Substitutions in a minibinder against an archaeal cyclophilin-like protein

The target is a cyclophilin TM1367-like domain-containing protein from Archaea.

Target sequence: MAGISRIPVRILLEGVGETAGELIRFWAPRTVEAVVKALPLEGKAALWPGEIYFPVSLRMGLEKAKAVVEAGTIAYWPQGSALCLFYAQTKPYSPVNPIGKITGSLEPLKKTGRGTIIKMEKTESSG

Starting binder sequence: SIFDDFAEGSNEEMVRRLAARLGIDPAEARRIERRFRYYQERGDTERADEIIEELFDALVERARQ

Co-folded model of the target and the binder:
């Protein structure tokens, strides 16, 4: 059963496809709260080996940050004020706050080019 | 916000704080902490997370009442 602490999201990649994920409140409670309150979020994709990311209008500091993350991680990147979507085990440019997981396919992320519009939004239960 | 109480510290510390906030009997709380440590030490992040999720959800649900 999906708990109160897991918020399902859809990730739309315009012209490429879509995938699903979930945000996990107890991974980074302050960061996740800020992200959830700001959904839907969108921005233009930038690339880093193993991930795509897009800037957001949030200013959060480090929170339970990691220097290395696994494939399928969703994270907030304080230094770049961005959301990051990882499709490989990656050492990002600087530490990120893990906030959730991709629950669908990682393949659309791998096909995403620079400048693609990325949208993240709550699904169904958030109505 | 209840979220502020859990933004810092280790996941093991989070388990301890959650159990205390829920008023869980000390002996039961120690059993929960030992089980969390068992999974954490083995790298079983899914089962370790399930322990935290159950406690966290219970606290959030109580606070909404």
């Amino acid at each position: 059963m999906a708990g109160i602490s897991r918020i399902p999201v859809r990730i739309l990649l315009e012209g490429v496809g879509e995938t699903a994920g979930e945000l996990i409140r107890f991974w980074a409670p302050r960061t996740v709260e800020a992200v959830v309150k700001a959904l839907p979020l969108e921005g233009k994709a930038a690339l880093w080996p193993g991930e795509i990311y897009f800037p957001v209008s949030l200013r959060m500091g480090l929170e339970k940050a990691k220097a290395v993350v696994e494939a399928g991680t969703i994270a907030y990147w304080p230094q770049g004020s961005a959301l990051c979507l990882f499709y490989a085990q990656t050492k990002p440019y600087s530490p990120v706050n893990p906030i959730g997981k991709i629950t669908g396919s990682l393949e659309p992320l791998k096909k995403t080019g620079r400048g693609t519009i990325i949208k993240m939004e709550k699904t169904e239960s958030s109505g | 916000s209840i979220f502020d109480d859990f933004a810092e510290g280790s996941n093991e510390e989070m388990v301890r704080r959650l159990a205390a906030r829920l008023g869980i009997d000390p002996a039961e709380a120690r059993r929960i902490e030992r089980r969390f440590r068992y999974y954490q030490e083995r790298g079983d992040t899914e089962r370790a997370d399930e322990i935290i999720e159950e406690l966290f959800d219970a606290l959030v649900e109580r606070a909404r009442q």

All structures here are computer models, and all effects on binding are predicted from them, not measured.

1. The first mutant carries Glu53→Val in the binder's helix 4, where the glutamate lies against target Arg6 and Phe26 and forms a salt bridge with the arginine. Versus the starting design, this mutant is predicted to be the weaker binder, and it is set aside. Valine still touches both residues and also reaches target Ser5, while binder Glu50 takes up a salt bridge with Arg6. Neither change seems to make up for the missing carboxylate at position 53.

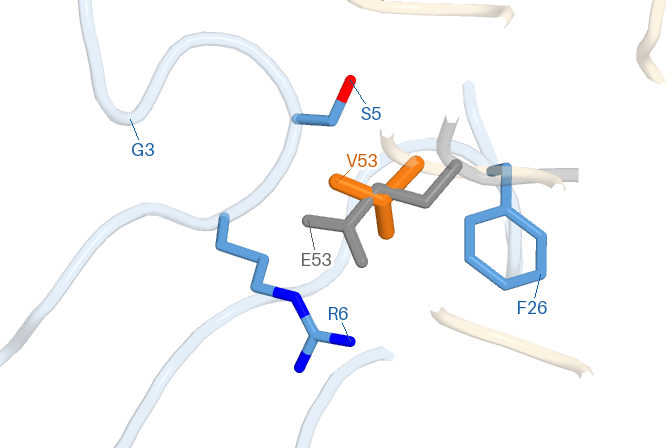
Glu53→Val, with the old side chain in gray, the new one in orange, and target Gly3, Ser5, Arg6 and Phe26 in blue. The close-ups each come from a single predicted structure, whose polar contacts are dashed; the text goes by what most predictions agree on, which may be fewer bonds.

2. Glu53→Arg reverses the charge of the same partner of target Arg6. As a result, much of the predicted affinity is lost, and glutamate stays. The mutant cannot be placed reliably on the target, so its contacts are unknown. A likely cause is that attraction to Arg6 gives way to repulsion between arginines.

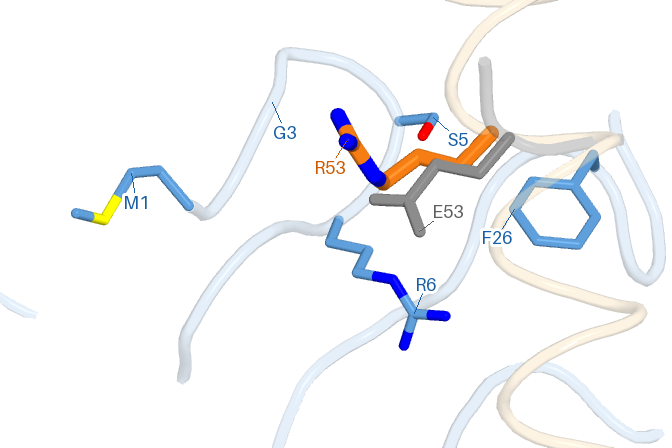
Glu53→Arg, shown with target Ser5, Arg6 and Phe26.

3. Asp57→Asn alters a helix 4 residue that rests on target Ile4 and hydrogen-bonds to the backbone and side chain of target Ser5. The mutant's computed affinity stays about level with the best design so far, and aspartate is retained. Asparagine keeps only the bond to the serine side chain, but binder Glu53 now bonds to that serine too, which may compensate. A negative charge seems dispensable here.

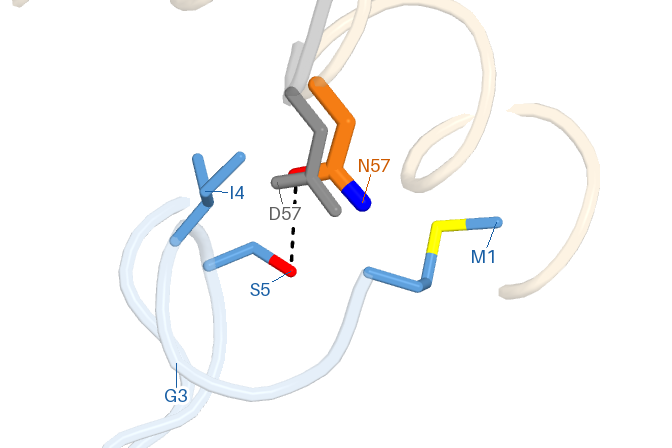
Asp57→Asn beside target Met1, Gly3, Ile4 and Ser5.

4. Glu61→His replaces a helix 4 side chain that only grazes target Ile4. With this substitution, the binder is expected to bind about equally well, and it is not adopted. Histidine makes the same glancing contact, so the position probably lies too near the rim for this exchange to matter.

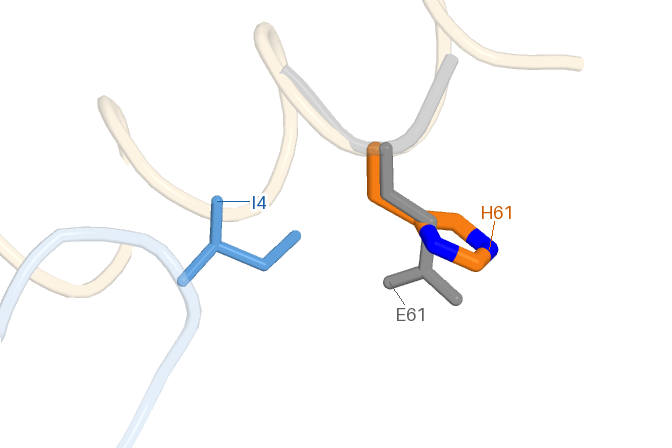
Glu61→His, shown with target Ile4.

5. Asp49→Thr and Ile52→Leu are made together in helix 4. Both original residues lean on target Phe26, and the aspartate also hydrogen-bonds to target Trp27. The pair appears detrimental to predicted binding and is dropped. Leu52 still meets Phe26, whereas Thr49 leaves that ring and settles against Trp27, keeping the hydrogen bond. New contacts form elsewhere, including a salt bridge from binder Glu46 to target Arg6, but binder Phe56 parts from target Ser5 and Arg25. The rearranged packing may fit less well, though this mutant cannot show which substitution is responsible.

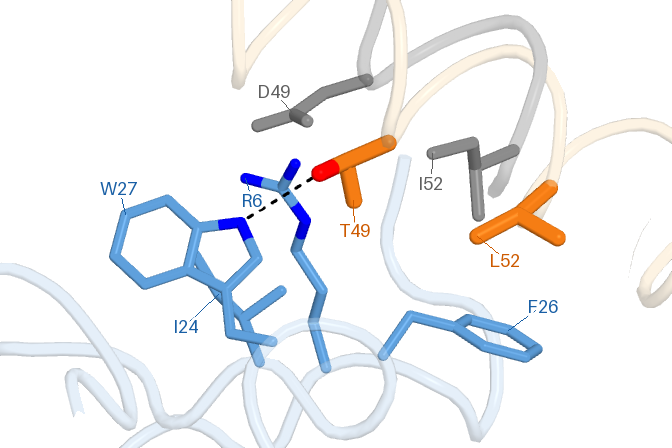
Asp49→Thr and Ile52→Leu, with target Arg6, Ile24, Phe26 and Trp27.

6. Glu53→Trp puts a large aromatic group in place of the glutamate that contacts target Arg6 and Phe26. As far as modelled binding goes, it is strongly detrimental, and it is rejected. No dependable bound structure emerges. Like valine and arginine, tryptophan cannot form the salt bridge with Arg6, and its bulk may crowd the site as well.

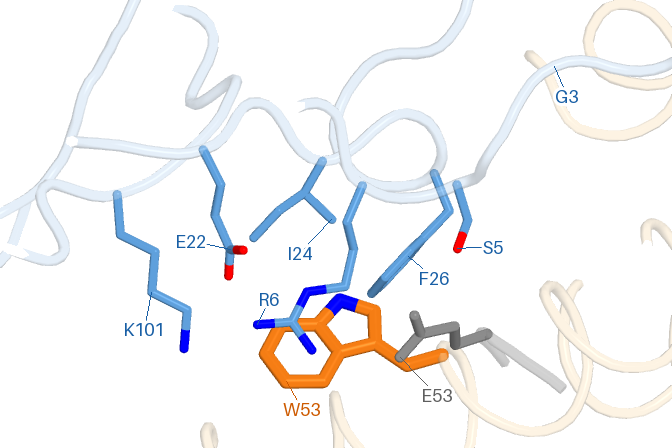
Glu53→Trp amid target residues including Ser5, Arg6, Ile24 and Phe26.

7. Phe3→Leu and Asp4→Ile change helix 1, where the phenylalanine touches target Arg25, Pro29 and Glu33 and the aspartate forms a salt bridge with target Arg30. Versus the best design so far, this mutant is predicted to bind more weakly, and neither substitution is kept. Leu3 trades Glu33 for target Phe26, and Ile4 lies against Arg30 and Glu33 with no charge to offer. Binder Phe56 also loses Phe26, and binder Asp57 loses its bond to the target Ser5 side chain. The missing ion pair, the shifted packing or both could be responsible.

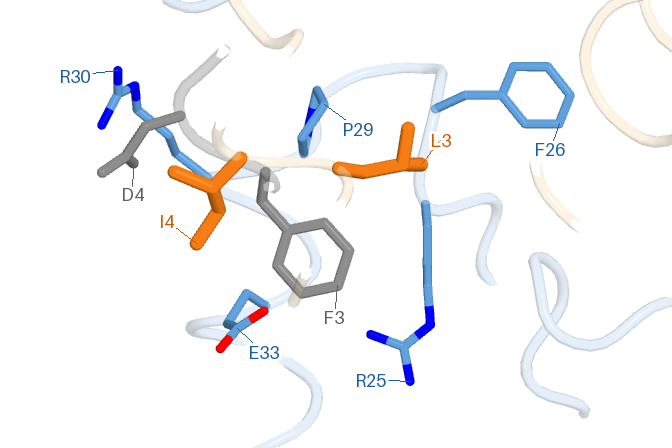
Phe3→Leu and Asp4→Ile, with target Arg25, Phe26, Pro29, Arg30 and Glu33.

8. Val60→Leu lengthens a nonpolar helix 4 side chain that sits against target Ile4. As a result, predicted affinity is gained, and this mutant becomes the best design so far. Leucine reaches both Ile4 and target Ser5, and binder Glu61 now also lies against Ile4, although binder Phe56 gives up its contact with Ser5. The extra carbon probably lets the helix cover the target's N-terminal segment more closely.

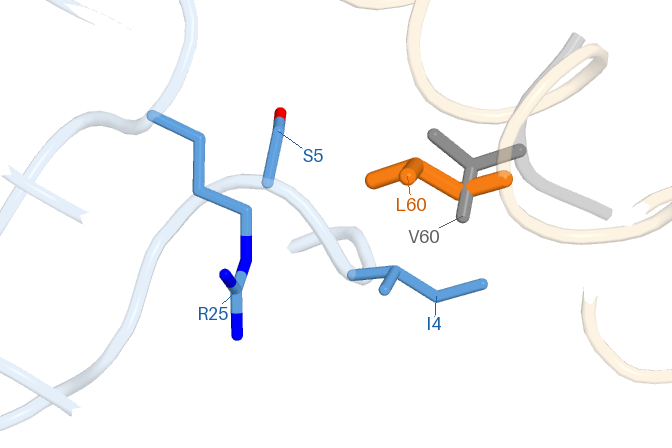
Val60→Leu near target Ile4, Ser5 and Arg25.

9. Phe56→Met is made in the design carrying Leu60, where this helix 4 ring spans target Arg25, Phe26 and Pro29. The mutant's computed affinity sinks far below the best design so far, so phenylalanine remains. Methionine reaches only Phe26. The hydrogen bond from binder Asp49 to target Trp27 also disappears, as do the contacts gained with Leu60. A broad, rigid ring probably seats the helix in a way that a slender, flexible chain cannot.

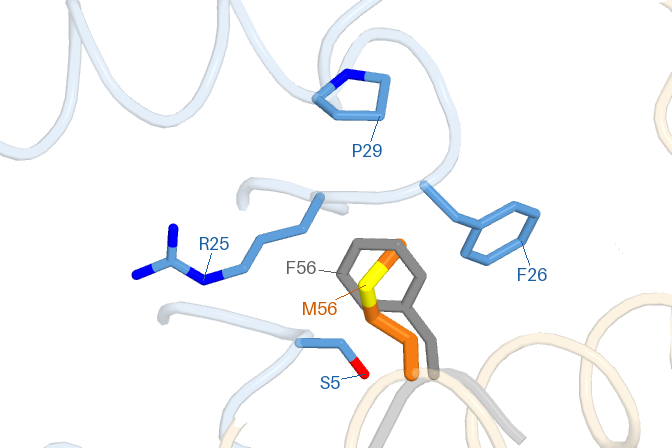
Phe56→Met, shown with target Ser5, Arg25, Phe26 and Pro29.

10. Asp5→Glu extends an acidic helix 1 residue that has no lasting contact with the target. If this substitution is made, the binder is expected to bind about as well as before, and the best design so far is unchanged. Glutamate likewise stays clear of the target, which fits the neutral result. A backbone hydrogen bond appears between binder Phe6 and target Lys64, with no evident benefit.

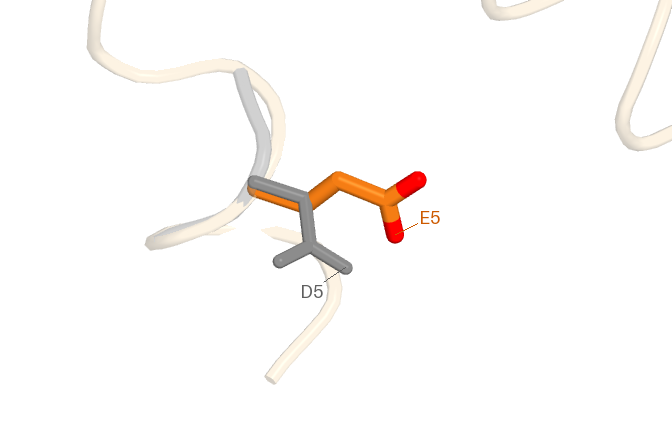
Asp5→Glu, with no target residue near enough to draw.

11. Glu8→Gly, in the loop after helix 1, is combined with Ala19→Ile in helix 2. Neither original residue steadily engages the target. The pair appears detrimental to computed binding and is discarded. The new residues make no steady contact either, so the interface contacts do not explain the result. Glycine might loosen the loop, or isoleucine might strain the binder's fold.

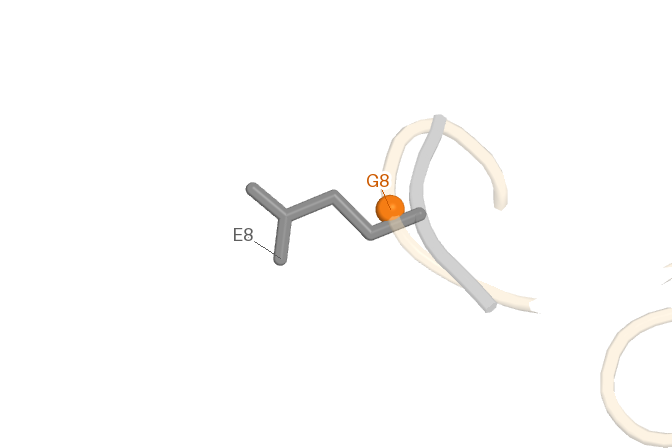
Glu8→Gly, with no target residue within drawing range.

12. Ser10→Asn changes a loop residue that just brushes target Lys64. For predicted binding, the substitution is detrimental, and serine is retained. Asparagine has no persistent partner on the target. Its neighbour, binder Asn11, loses a hydrogen bond to Lys64, which bonds to the backbone of binder Phe6 instead, and binder Glu61 slips off target Ile4. The small serine may help shape the loop so that Asn11 can reach the lysine.

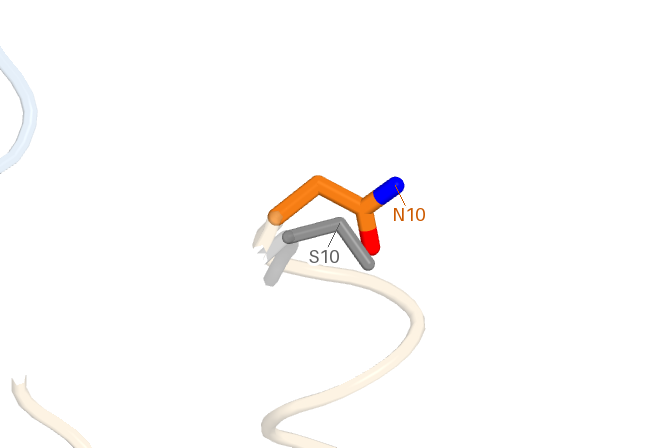
Ser10→Asn, with no target residue close enough to appear.

13. Asp49→Val replaces the aspartate that touches target Phe26 and hydrogen-bonds to target Trp27. Versus the best design so far, this mutant is predicted to be much the weaker binder, and it is dropped. Its position on the target is uncertain. Valine resembles the threonine of mutant 5 in shape but lacks the hydroxyl, which suggests that an oxygen able to bond with Trp27 matters here.

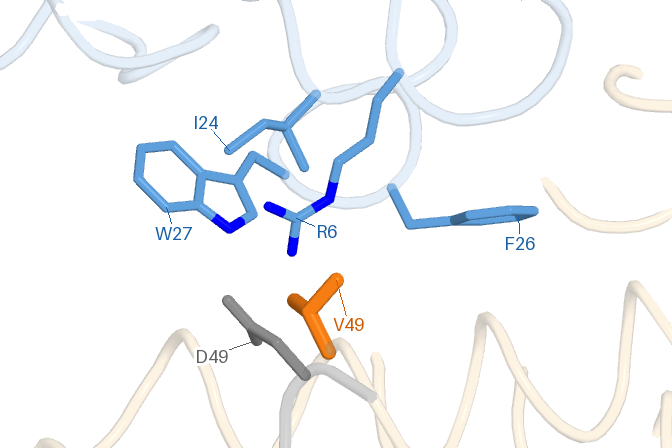
Asp49→Val beside target Arg6, Ile24, Phe26 and Trp27.

14. Met14→Asp puts a short, charged side chain in helix 2, where methionine rests against target Phe26. As a result, a large share of the modelled affinity is lost, and methionine stays. Aspartate leaves Phe26 and forms a salt bridge with target Lys64, which loses its hydrogen bond to binder Asn11. The new ion pair apparently cannot repay the loss of nonpolar cover on the ring.

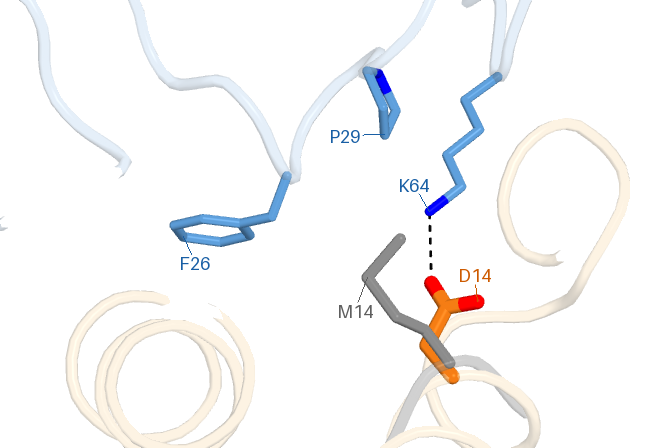
Met14→Asp, shown with target Phe26, Pro29 and Lys64.

15. Phe3→Glu and Phe56→Met replace binder rings that both touch target Arg25 and Pro29, with Phe3 also meeting target Glu33 and Phe56 meeting target Phe26. The mutant's predicted affinity falls far below the best design so far, and both rings are kept. Glu3 lies against target Pro29, Arg30 and Glu33, bringing like charges together at Glu33. Met56 again holds only Phe26, and the hydrogen bonds from binder Asn11 and Asp49 are lost. Repulsion may contribute, but Phe56→Met alone is already very costly in mutant 9.

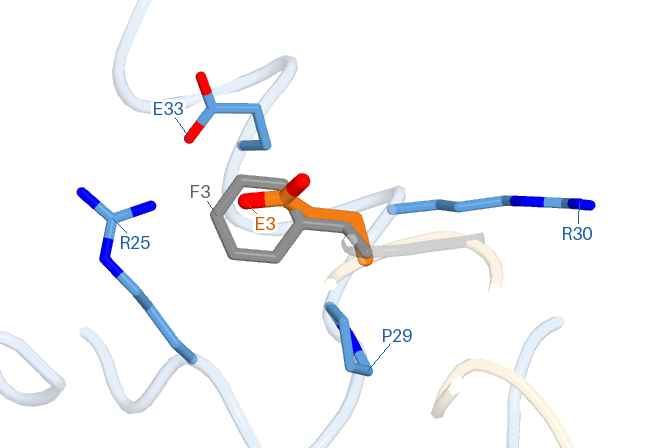
Phe3→Glu near target Arg25, Pro29, Arg30 and Glu33.

16. Asp49→Met and Ile52→Lys alter the helix 4 pair that contacts target Phe26 and, through the aspartate, bonds to target Trp27. With both substitutions, the binder is expected to bind far worse, and neither is carried forward. The model gives no trustworthy arrangement of the complex. Methionine is a poor hydrogen-bond partner, and lysine brings a charge to a nonpolar patch, so either could be the cause.

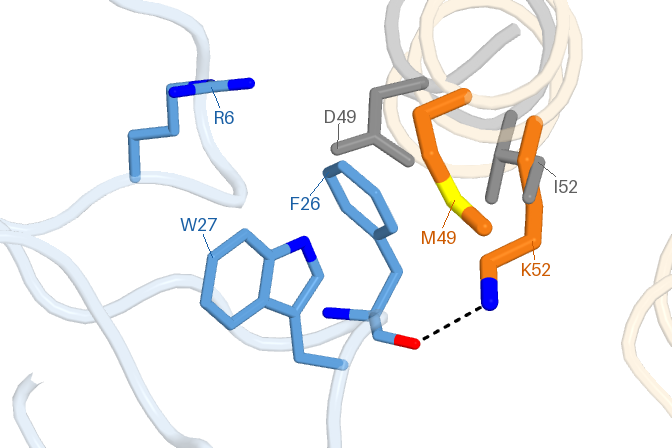
Asp49→Met and Ile52→Lys, with target Arg6, Phe26 and Trp27.

17. Asp5→Glu is paired with Ile52→Leu. The aspartate has no steady target partner, while the isoleucine lies against target Phe26. The combination appears beneficial to predicted binding and becomes the best design so far. Glu5 remains out of contact, Leu52 stays on Phe26, and binder Gly9 gains a backbone hydrogen bond to target Lys64. Since Asp5→Glu alone is neutral, leucine is the likelier source of the gain, perhaps because it suits the helix or fits the ring better, although a joint effect is possible. This also casts suspicion on Asp49→Thr in mutant 5.

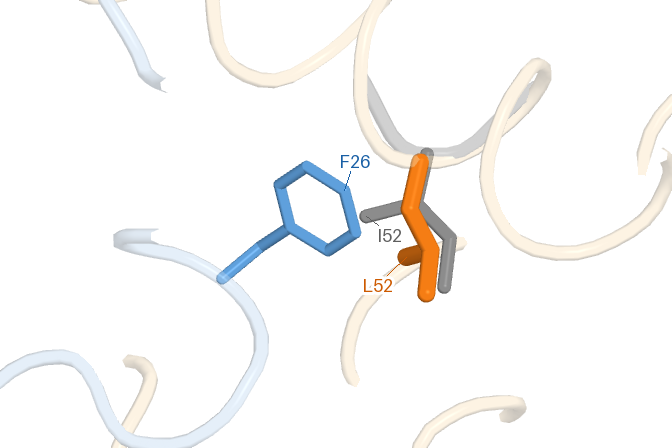
Ile52→Leu beside target Phe26.

18. Ala7→Tyr and Glu8→Arg change the end of helix 1 and the adjoining loop. The alanine fits against target Arg30 and Glu63, and the glutamate lightly touches target Arg30 and Lys64. As far as computed binding goes, the pair is severely detrimental, and it is rejected. No reliable binding geometry is found. Tyrosine may be too large for the alanine's space, and arginine may be repelled by Arg30 and Lys64, but their effects cannot be separated.

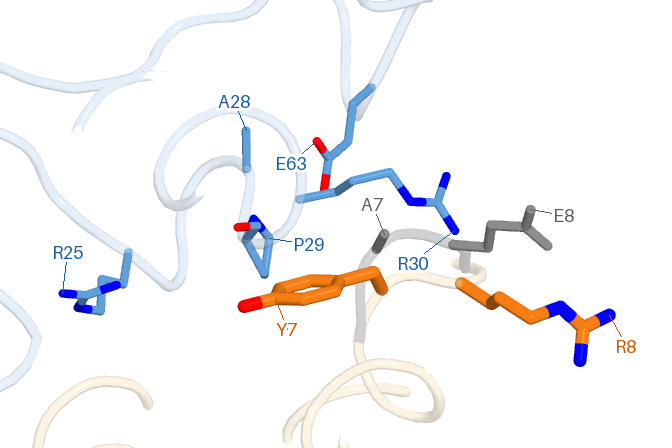
Ala7→Tyr and Glu8→Arg, laid onto the earlier design's pose, with target Arg25, Ala28, Pro29, Arg30 and Glu63.

The best design overall is mutant 17, which carries Asp5→Glu, Ile52→Leu and Val60→Leu. It is predicted to bind far better than the starting design, and its interface is modelled with confidence.

Final binder sequence: SIFDEFAEGSNEEMVRRLAARLGIDPAEARRIERRFRYYQERGDTERADEILEELFDALLERARQ

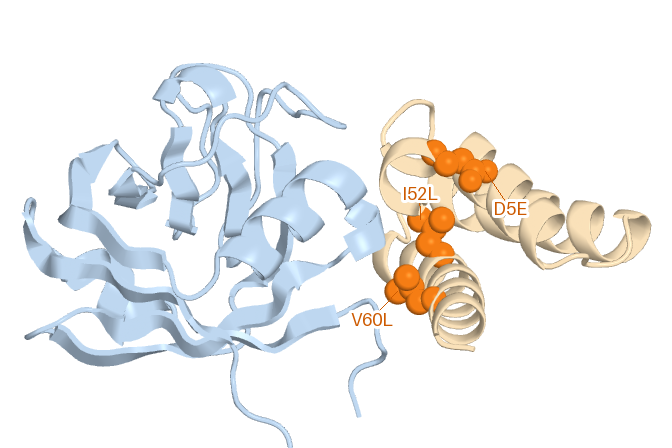
The final complex, with the target in pale blue, the binder in pale orange, and the side chains that differ from the start as orange spheres.

The predictions favor a binder that covers target Phe26 and Pro29 with nonpolar side chains: an aromatic ring at position 56, methionine at 14 and, against Phe26, probably leucine at 52. Binder Phe3 and Phe6 extend this cover over Pro29, and leucine at 60 suits target Ile4 and Ser5 better than valine does.

Around this core, the favored polar groups each have a partner. Binder Glu53 pairs with target Arg6, binder Asp49 hydrogen-bonds to target Trp27, and either aspartate or asparagine at 57 serves target Ser5. The best design also keeps Asp4 and the small Ala7 beside target Arg30, though both were changed only in double mutants, and it keeps Ser10 between the Gly9 and Asn11 that bond to target Lys64. Binder positions 5 and 61 tolerate the substitutions tried. The predictions argue against nonpolar or positive residues at 53, nonpolar residues at 49, loss of the ring at 56, and charged replacements for the nonpolar side chains on target Phe26, even where a new salt bridge forms.